Designing a nanobody against a Caulobacteraceae cupin

The starting design is a nanobody of 125 residues that has no reliably predicted position on its target, a cupin domain-containing protein from Caulobacteraceae. Every structure and every effect on binding described here is a computed prediction, not a measurement.

The target sequence is: MTMIALKAGVAVPELTAWGSPETMGGATLEGDVQISGRTLLGTGRSRQSAGWYAATKGRFRLVYPFQEYATLIEGSLSLTDEATGETVWFEPGDSWIIPKGTPMIWEIHDERAVKHFMVSFDDL

The starting nanobody is: EVQLVESGGGLVEAGGSLRLSCVASGLNFEVHNMAWFRQVPGQEREFVSHIDADDGDTYYADSVKGRFTISRDNAKNAMYLQMNELKPDDTAVYYCAAPQIPQLAGEYPEDYGFWGQGTQVTVSS

Predicted starting complex, target first:
């Protein structure tokens, strides 16, 4: 296994259809959100995963089942932390850290939002 | 809507065999890792086995290794668990599970977002 570079400005690769927010235990609130992705690192025994993720225009709720560090690559996204009521807007190049257990609302304002992610199911 | 439906449970004498099936719908089975868990009443769900979609790699809990074999049939959207040399300690409700991230399958129940209703396996001594 060698370094995998995730460079700014690189075209989004072909992504595999993963389904809807319900595929990750979430709930669609508005629109017809379609999720796709590509795992770059992480095995069936791994408690961590890294890769590409895209979600199309809409809103959904997810109580995060893992810790996440992610960077927005494409699109306009706002995230609401339902525990605090805070909403933050993100543009390509912006990153977030979401602790496991956080009740989040995703809102995708453009045709899609694309992120690089790293997640872990382990407690930190 | 993702649905996982187990079948094949039953009563069997110690030393016997059973084959469990799980039929999946509402997900892209060909790219989706799958797992079996089991639960004894009053205890947490215990990892049994998983199978990767992309290369067919398998992993087993130490307690079942060498006796159980996981397999999949993408044409039928089905996963199987062949259980041989069954022991009374194998008595449990067996669950089919699928992860939130299709290509990830960990060893903890919290790693999984989709579950079947379970099928009872009872091994008499």
């Amino acid at each position: 296994m060698t370094m995998i570079a995730l460079k700014a400005g690189v075209a989004v690769p072909e992504l595999t259809a993963w389904g809807s927010p319900e595929t990750m235990g979430g709930a669609t609130l508005e629109g017809d959100v379609q999720i796709s992705g590509r795992t770059l690192l992480g095995t069936g025994r791994s408690r961590q995963s890294a890769g590409w993720y895209a979600a199309t225009k809409g809103r959904f709720r997810l109580v995060y089942p893992f810790q996440e560090y992610a960077t927005l690559i494409e699109g306009s996204l706002s995230l609401t932390d339902e525990a605090t009521g805070e909403t933050v807007w993100f543009e390509p190049g912006d990153s977030w850290i979401i602790p496991k257990g956080t009740p989040m609302i995703w809102e995708i304002h453009d045709e899609r939002a694309v992120k690089h992610f790293m997640v872990s199911f382990d407690d930190l | 809507e993702v649905q996982l439906v187990e079948s094949g449970g039953g009563l069997v004498e110690a030393g016997g065999s059973l084959r469990l099936s799980c039929v999946a719908s509402g997900l892209n089975f060909e790219v989706h890792n799958m797992a079996w868990f089991r639960q004894v009443p009053g205890q947490e769900r215990e990892f049994v086995s998983h199978i990767d979609a992309d290369d067919g790699d398998t992993y087993y809990a130490d307690s079942v290794k060498g006796r159980f074999t996981i397999s999949r049939d993408n044409a039928k959207n089905a996963m199987y668990l062949q259980m041989n040399e069954l022991k009374p300690d194998d008595t449990a409700v067996y669950y089919c599970a699928a992860p939130q991230i299709p290509q990830l399958a960990g060893e903890y129940p919290e790693d999984y977002g989709f579950w079947g209703q379970g099928t009872q396996v009872t091994v008499s001594s």

Residues are numbered sequentially along each chain, not by an antibody scheme. Mutations are always in the binder, and each variant is made from and compared with the incumbent, the best design so far.

1. Do N28R and Y59I together leave the nanobody binding better or worse than the starting design? Worse, by prediction. The first adds a positive charge to CDR1, and the second trades an aromatic ring in CDR2 for a branched aliphatic group. Neither design can be placed on the target with confidence, so contacts cannot explain the loss, and neither mutation can be blamed alone. The starting design remains the incumbent.

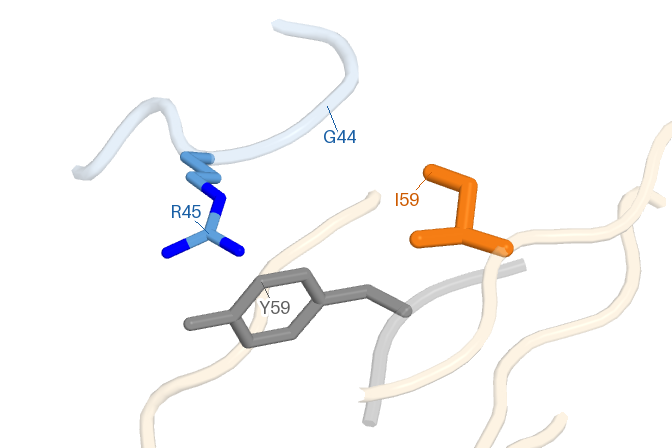
Y59I is shown with target G44 and R45, with the old side chain in gray, the new one in orange and the target's residues in blue. Throughout, dashed lines are the polar contacts of just the one model drawn; the discussion ignores those that don't recur across predictions.

2. Might E110D make this nanobody a weaker binder? Not weaker, just about equivalent in the prediction. This CDR3 mutation keeps the negative charge and shortens the side chain by one carbon. The binding position is uncertain both before and after, and the mutation is not kept.

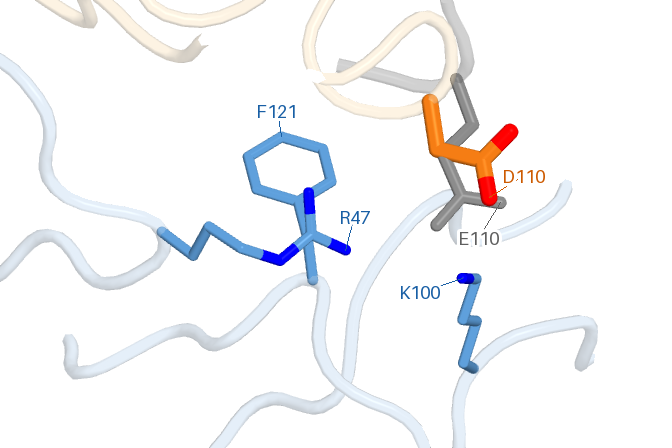
E110D is shown with target R47, K100 and F121.

3. What is the binding outcome of L104D with G106S? A large predicted improvement. With these CDR3 mutations, the nanobody settles into a credible pose. Its D104 hydrogen-bonds to target S49, while its S106 only grazes target R47. A carboxylate can accept a hydrogen bond from serine where leucine cannot, which may help locate the loop, although this variant does not separate the two mutations. Both are carried forward.

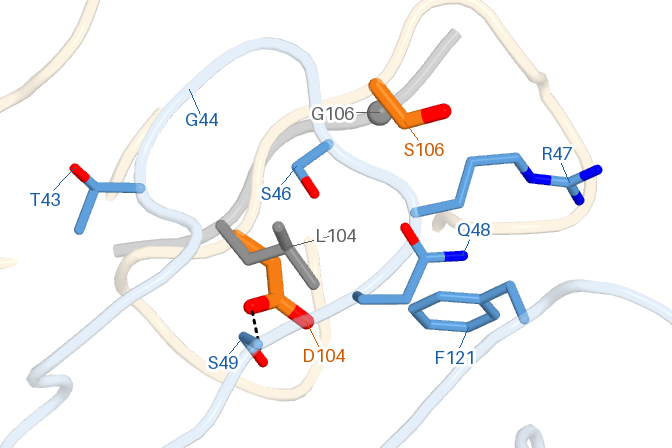
L104D and G106S are shown with target T43, G44, S46, R47, Q48, S49 and F121.

4. Is the binder improved by D111L? In the prediction, it appears so. In CDR3, D111 forms a salt bridge with target R47 and rests against target F121. Leucine gives up the charge pair but lies against target G42, R47, Q48 and F121. Elsewhere, binder Q100 gains a hydrogen bond to the backbone of target M24 and contact with target F66, and binder V31 moves from target T16 to W18. Binder N28 and Y59 lose their contacts with target A17 and R45, respectively. The broader packing or these wider shifts could account for the gain. D111L joins the incumbent.

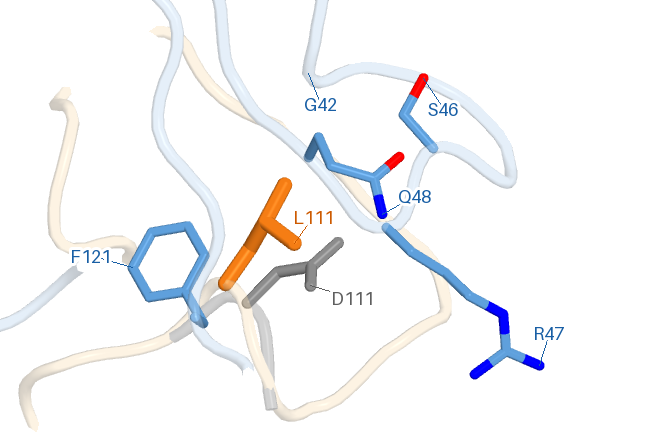
D111L is shown with target G42, S46, R47, Q48 and F121, with the old binder laid onto the new pose.

5. Would F114R disrupt binding to the target? Yes, predicted binding is severely disrupted. The ring of F114, in CDR3, sits against target M24 and G25, whereas arginine only skims the target from E22 to G25. Binder V31 and Q103 also lose contact with target W18, as does binder Q100 with target F66. A flat, nonpolar ring probably suits the methionine and glycine surface better than a flexible, charged chain does. The incumbent keeps F114.

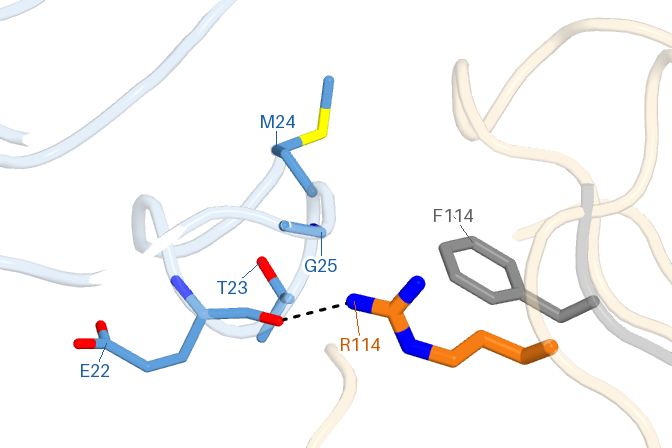
F114R is shown with target E22, T23, M24 and G25.

6. Does H32R leave the nanobody binding better or worse than the incumbent? Better, as computed. In CDR1, H32 hardly reaches target T23, while arginine hydrogen-bonds to that residue's backbone. The longer side chain plausibly brings a donor within range of the carbonyl. Binder N28 and V31 also regain their contacts with target A17 and T16, though binder Q103 loses its hydrogen bond to target W18 and binder L111 leaves target G42. H32R is carried forward.

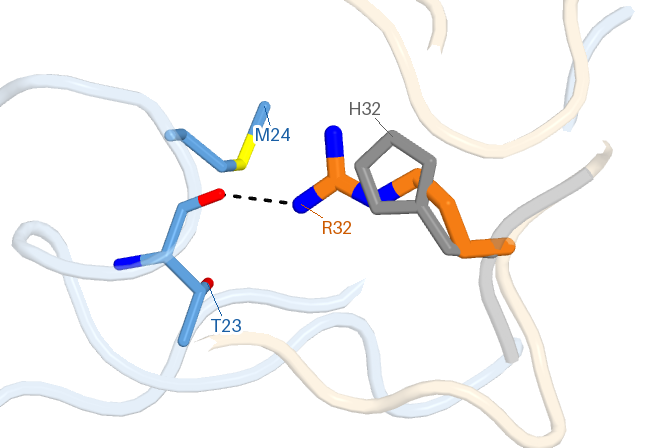
H32R is shown with target T23 and M24.

7. Might L111D, which restores the original CDR3 residue, make this a weaker binder? Not weaker; it is predicted to be stronger, in fact. Leucine now rests on target R47 and F121, and aspartate keeps the F121 contact while recovering the salt bridge to R47. Binder L27, Y59 and Q100 gain packing against target T23, R45 and M24, respectively. Meanwhile, binder V31 leaves target W18, and binder Q100 leaves target F66 and F121. The swap has now been favored in both directions, with only H32R added in between. The preference may depend on how the rest of the binder sits, but the contacts do not settle why. The new incumbent carries D111.

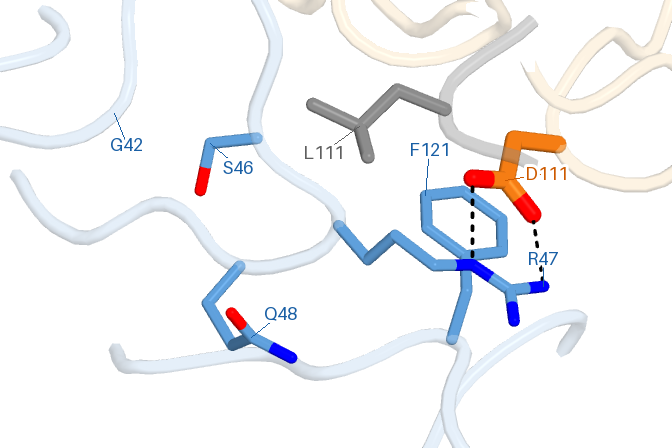
L111D is shown with target G42, S46, R47, Q48 and F121.

8. What is the binding outcome of Y108W? No meaningful shift is predicted. At this CDR3 position, tyrosine and tryptophan both lie against target R47. Either aromatic face can pack against an arginine, and the larger ring seems to add nothing. The incumbent retains Y108.

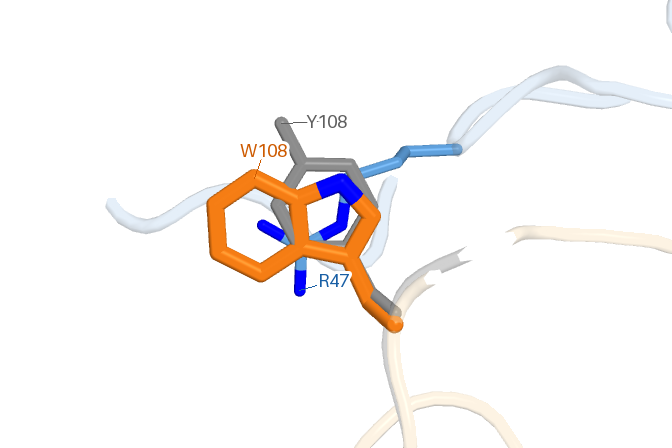
Y108W is shown with target R47.

9. Is the binder improved by L27K? It appears not; modelled binding worsens sharply. In CDR1, L27 packs against target T23, and with lysine there the nanobody no longer has a dependable pose. Leucine may supply a useful nonpolar contact or support the shape of the loop, and a charged side chain could upset either role. Without a reliable structure, these cannot be told apart. L27 stays.

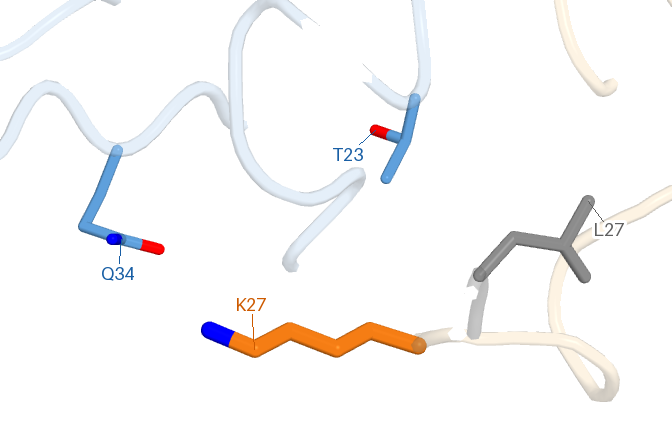
L27K is shown with target T23 and Q34, with the variant laid onto the earlier design's pose.

10. Would E107V disrupt binding to the target? No, predicted binding looks undisturbed. In CDR3, E107 forms a salt bridge with target R45, while valine makes no lasting contact with the target. This charge pair apparently contributes little, perhaps because its attraction barely repays the cost of shedding water. The incumbent keeps E107.

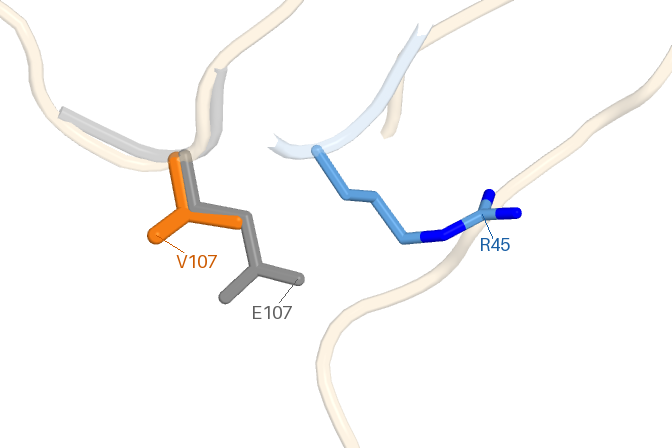
E107V is shown with target R45.

11. Does R32N leave the nanobody binding better or worse than the incumbent? Far worse, by prediction. The hydrogen bond from this CDR1 position to the backbone of target T23 disappears, and asparagine finds no consistent partner on the target. Binder Q100 also loses its hydrogen bond to the backbone of target M24 and its packing against target G25. Asparagine and histidine can both donate hydrogen bonds, so the advantage of arginine over each probably involves its reach, and perhaps its charge. R32 is retained.

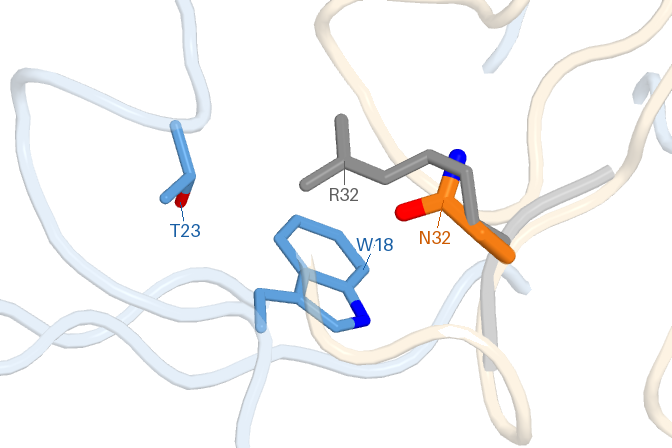
R32N is shown with target W18 and T23.

12. Might D104Y make this nanobody a weaker binder? Yes, it is predicted to be much weaker. In CDR3, the hydrogen bond from aspartate to target S49 gives way to a tyrosine that hydrogen-bonds to target R47 and leans on target F121. Binder A105 gains a backbone hydrogen bond with target G44, but binder L27 loses target T23, and binder Q100 loses both its hydrogen bond and its packing with target M24. The bulky ring seems to win local contacts at the expense of the wider fit. D104 stays.

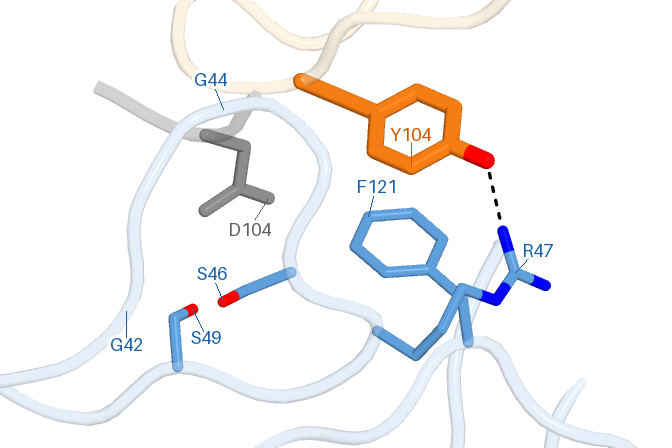
D104Y is shown with target G42, G44, S46, R47, S49 and F121.

13. What is the binding outcome of Q100K with D104L? A large predicted reduction. In the incumbent's CDR3, Q100 hydrogen-bonds to the backbone of target M24 and packs against target M24, G25 and P65, while D104 bonds to target S49. The variant cannot be positioned with any certainty. Placing a charge against a largely nonpolar patch could hurt, as could removing the partner for S49, but their shares are unknown. Neither mutation is kept.

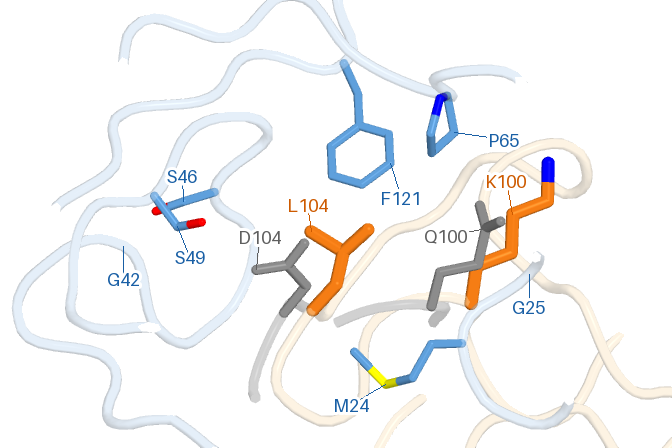
Q100K and D104L are shown with target M24, G25, G42, S46, S49, P65 and F121.

14. Is the binder improved by H50E together with Q100Y? It appears so, as modelled. In CDR2, H50 only brushes target R45, whereas glutamate forms a salt bridge with it. In CDR3, tyrosine gives up glutamine's contacts with target M24, keeps those with target G25 and P65, and adds target F121. Binder F114 gains packing against target M24, and binder A105 loses a backbone hydrogen bond with target R45. Both the complementary charge and the added aromatic packing are plausible benefits, so neither can be credited alone. Both mutations enter the incumbent.

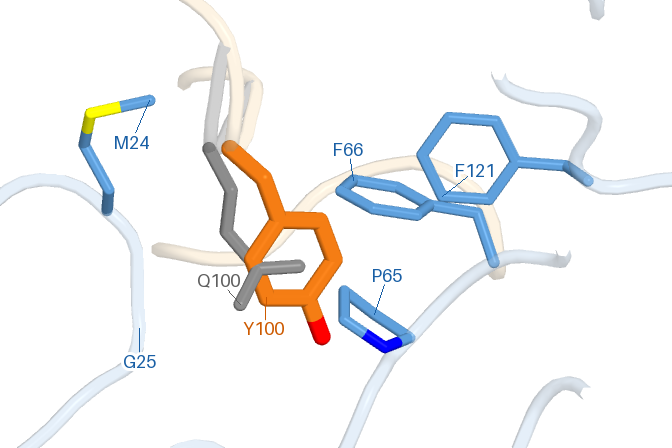
Q100Y is shown with target M24, G25, P65, F66 and F121.

15. Would D104L on its own disrupt binding to the target? Yes, computed binding is weakened. Leucine at this CDR3 position touches target S46, R47, Q48, S49 and F121, but its side chain cannot hydrogen-bond to S49. Its neighbors rearrange: binder I101 moves from target W18 to F121, binder P102 gains target M24, and binder Q103 trades a hydrogen bond to the backbone of target T39 for one with target G44. Since tyrosine also fares worse here, a small, charged acceptor seems to matter more than extra packing. This also suggests that L104D contributes to the gain in variant 3. The incumbent keeps D104.

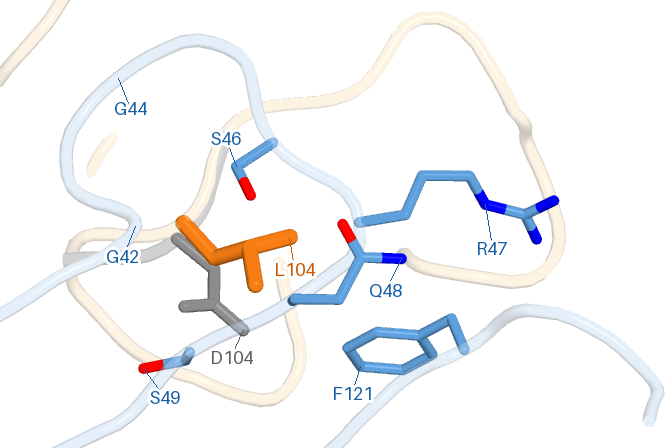
D104L is shown with target G42, G44, S46, R47, Q48, S49 and F121.

The best design overall is variant 14, which differs from the start by H32R, H50E, Q100Y, L104D and G106S. It is predicted to bind far better than the starting nanobody, and its interface is modelled with confidence.

Its sequence is: EVQLVESGGGLVEAGGSLRLSCVASGLNFEVRNMAWFRQVPGQEREFVSEIDADDGDTYYADSVKGRFTISRDNAKNAMYLQMNELKPDDTAVYYCAAPYIPQDASEYPEDYGFWGQGTQVTVSS

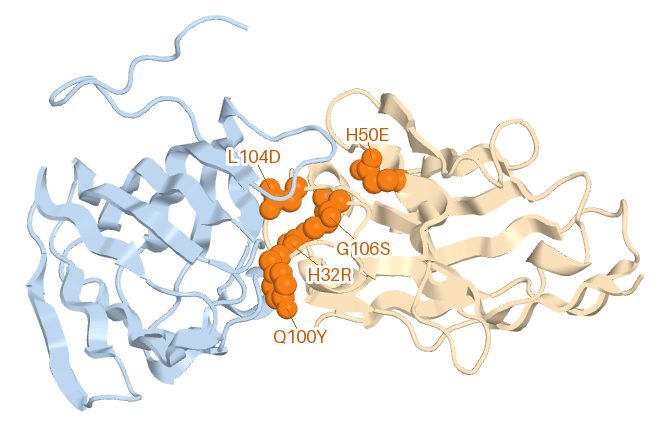
The whole final complex is shown with the target in pale blue, the binder in pale orange and the side chains that differ from the start as orange spheres.

The predictions favor a binder that covers the target's helical T23 and M24 and the adjoining G25. That means nonpolar side chains at binder positions 27 and 114, here leucine and phenylalanine, and a long hydrogen-bond donor, arginine, at 32. Binder Y100 extends the packing to target P65 and F121, though its benefit is seen only together with H50E. Binder I101 and P102 rest on target W18, and binder Q103 hydrogen-bonds to target T39, but no variant tests these positions.

Around target R45, R47 and S49, the predictions favor acidic partners, most clearly a compact aspartate at binder position 104 for S49. Binder E50 and D52 pair with target R45, and binder E110 and D111 with target R47. Not every salt bridge appears essential: binder position 107 tolerates valine, and the choice between aspartate and leucine at 111 varies with context. Tyrosine and tryptophan serve about equally at 108. What the predictions disfavor is a positive charge at binder position 27 or 114, a shorter side chain at 32, and leucine or tyrosine at 104, even where it touches more of the target.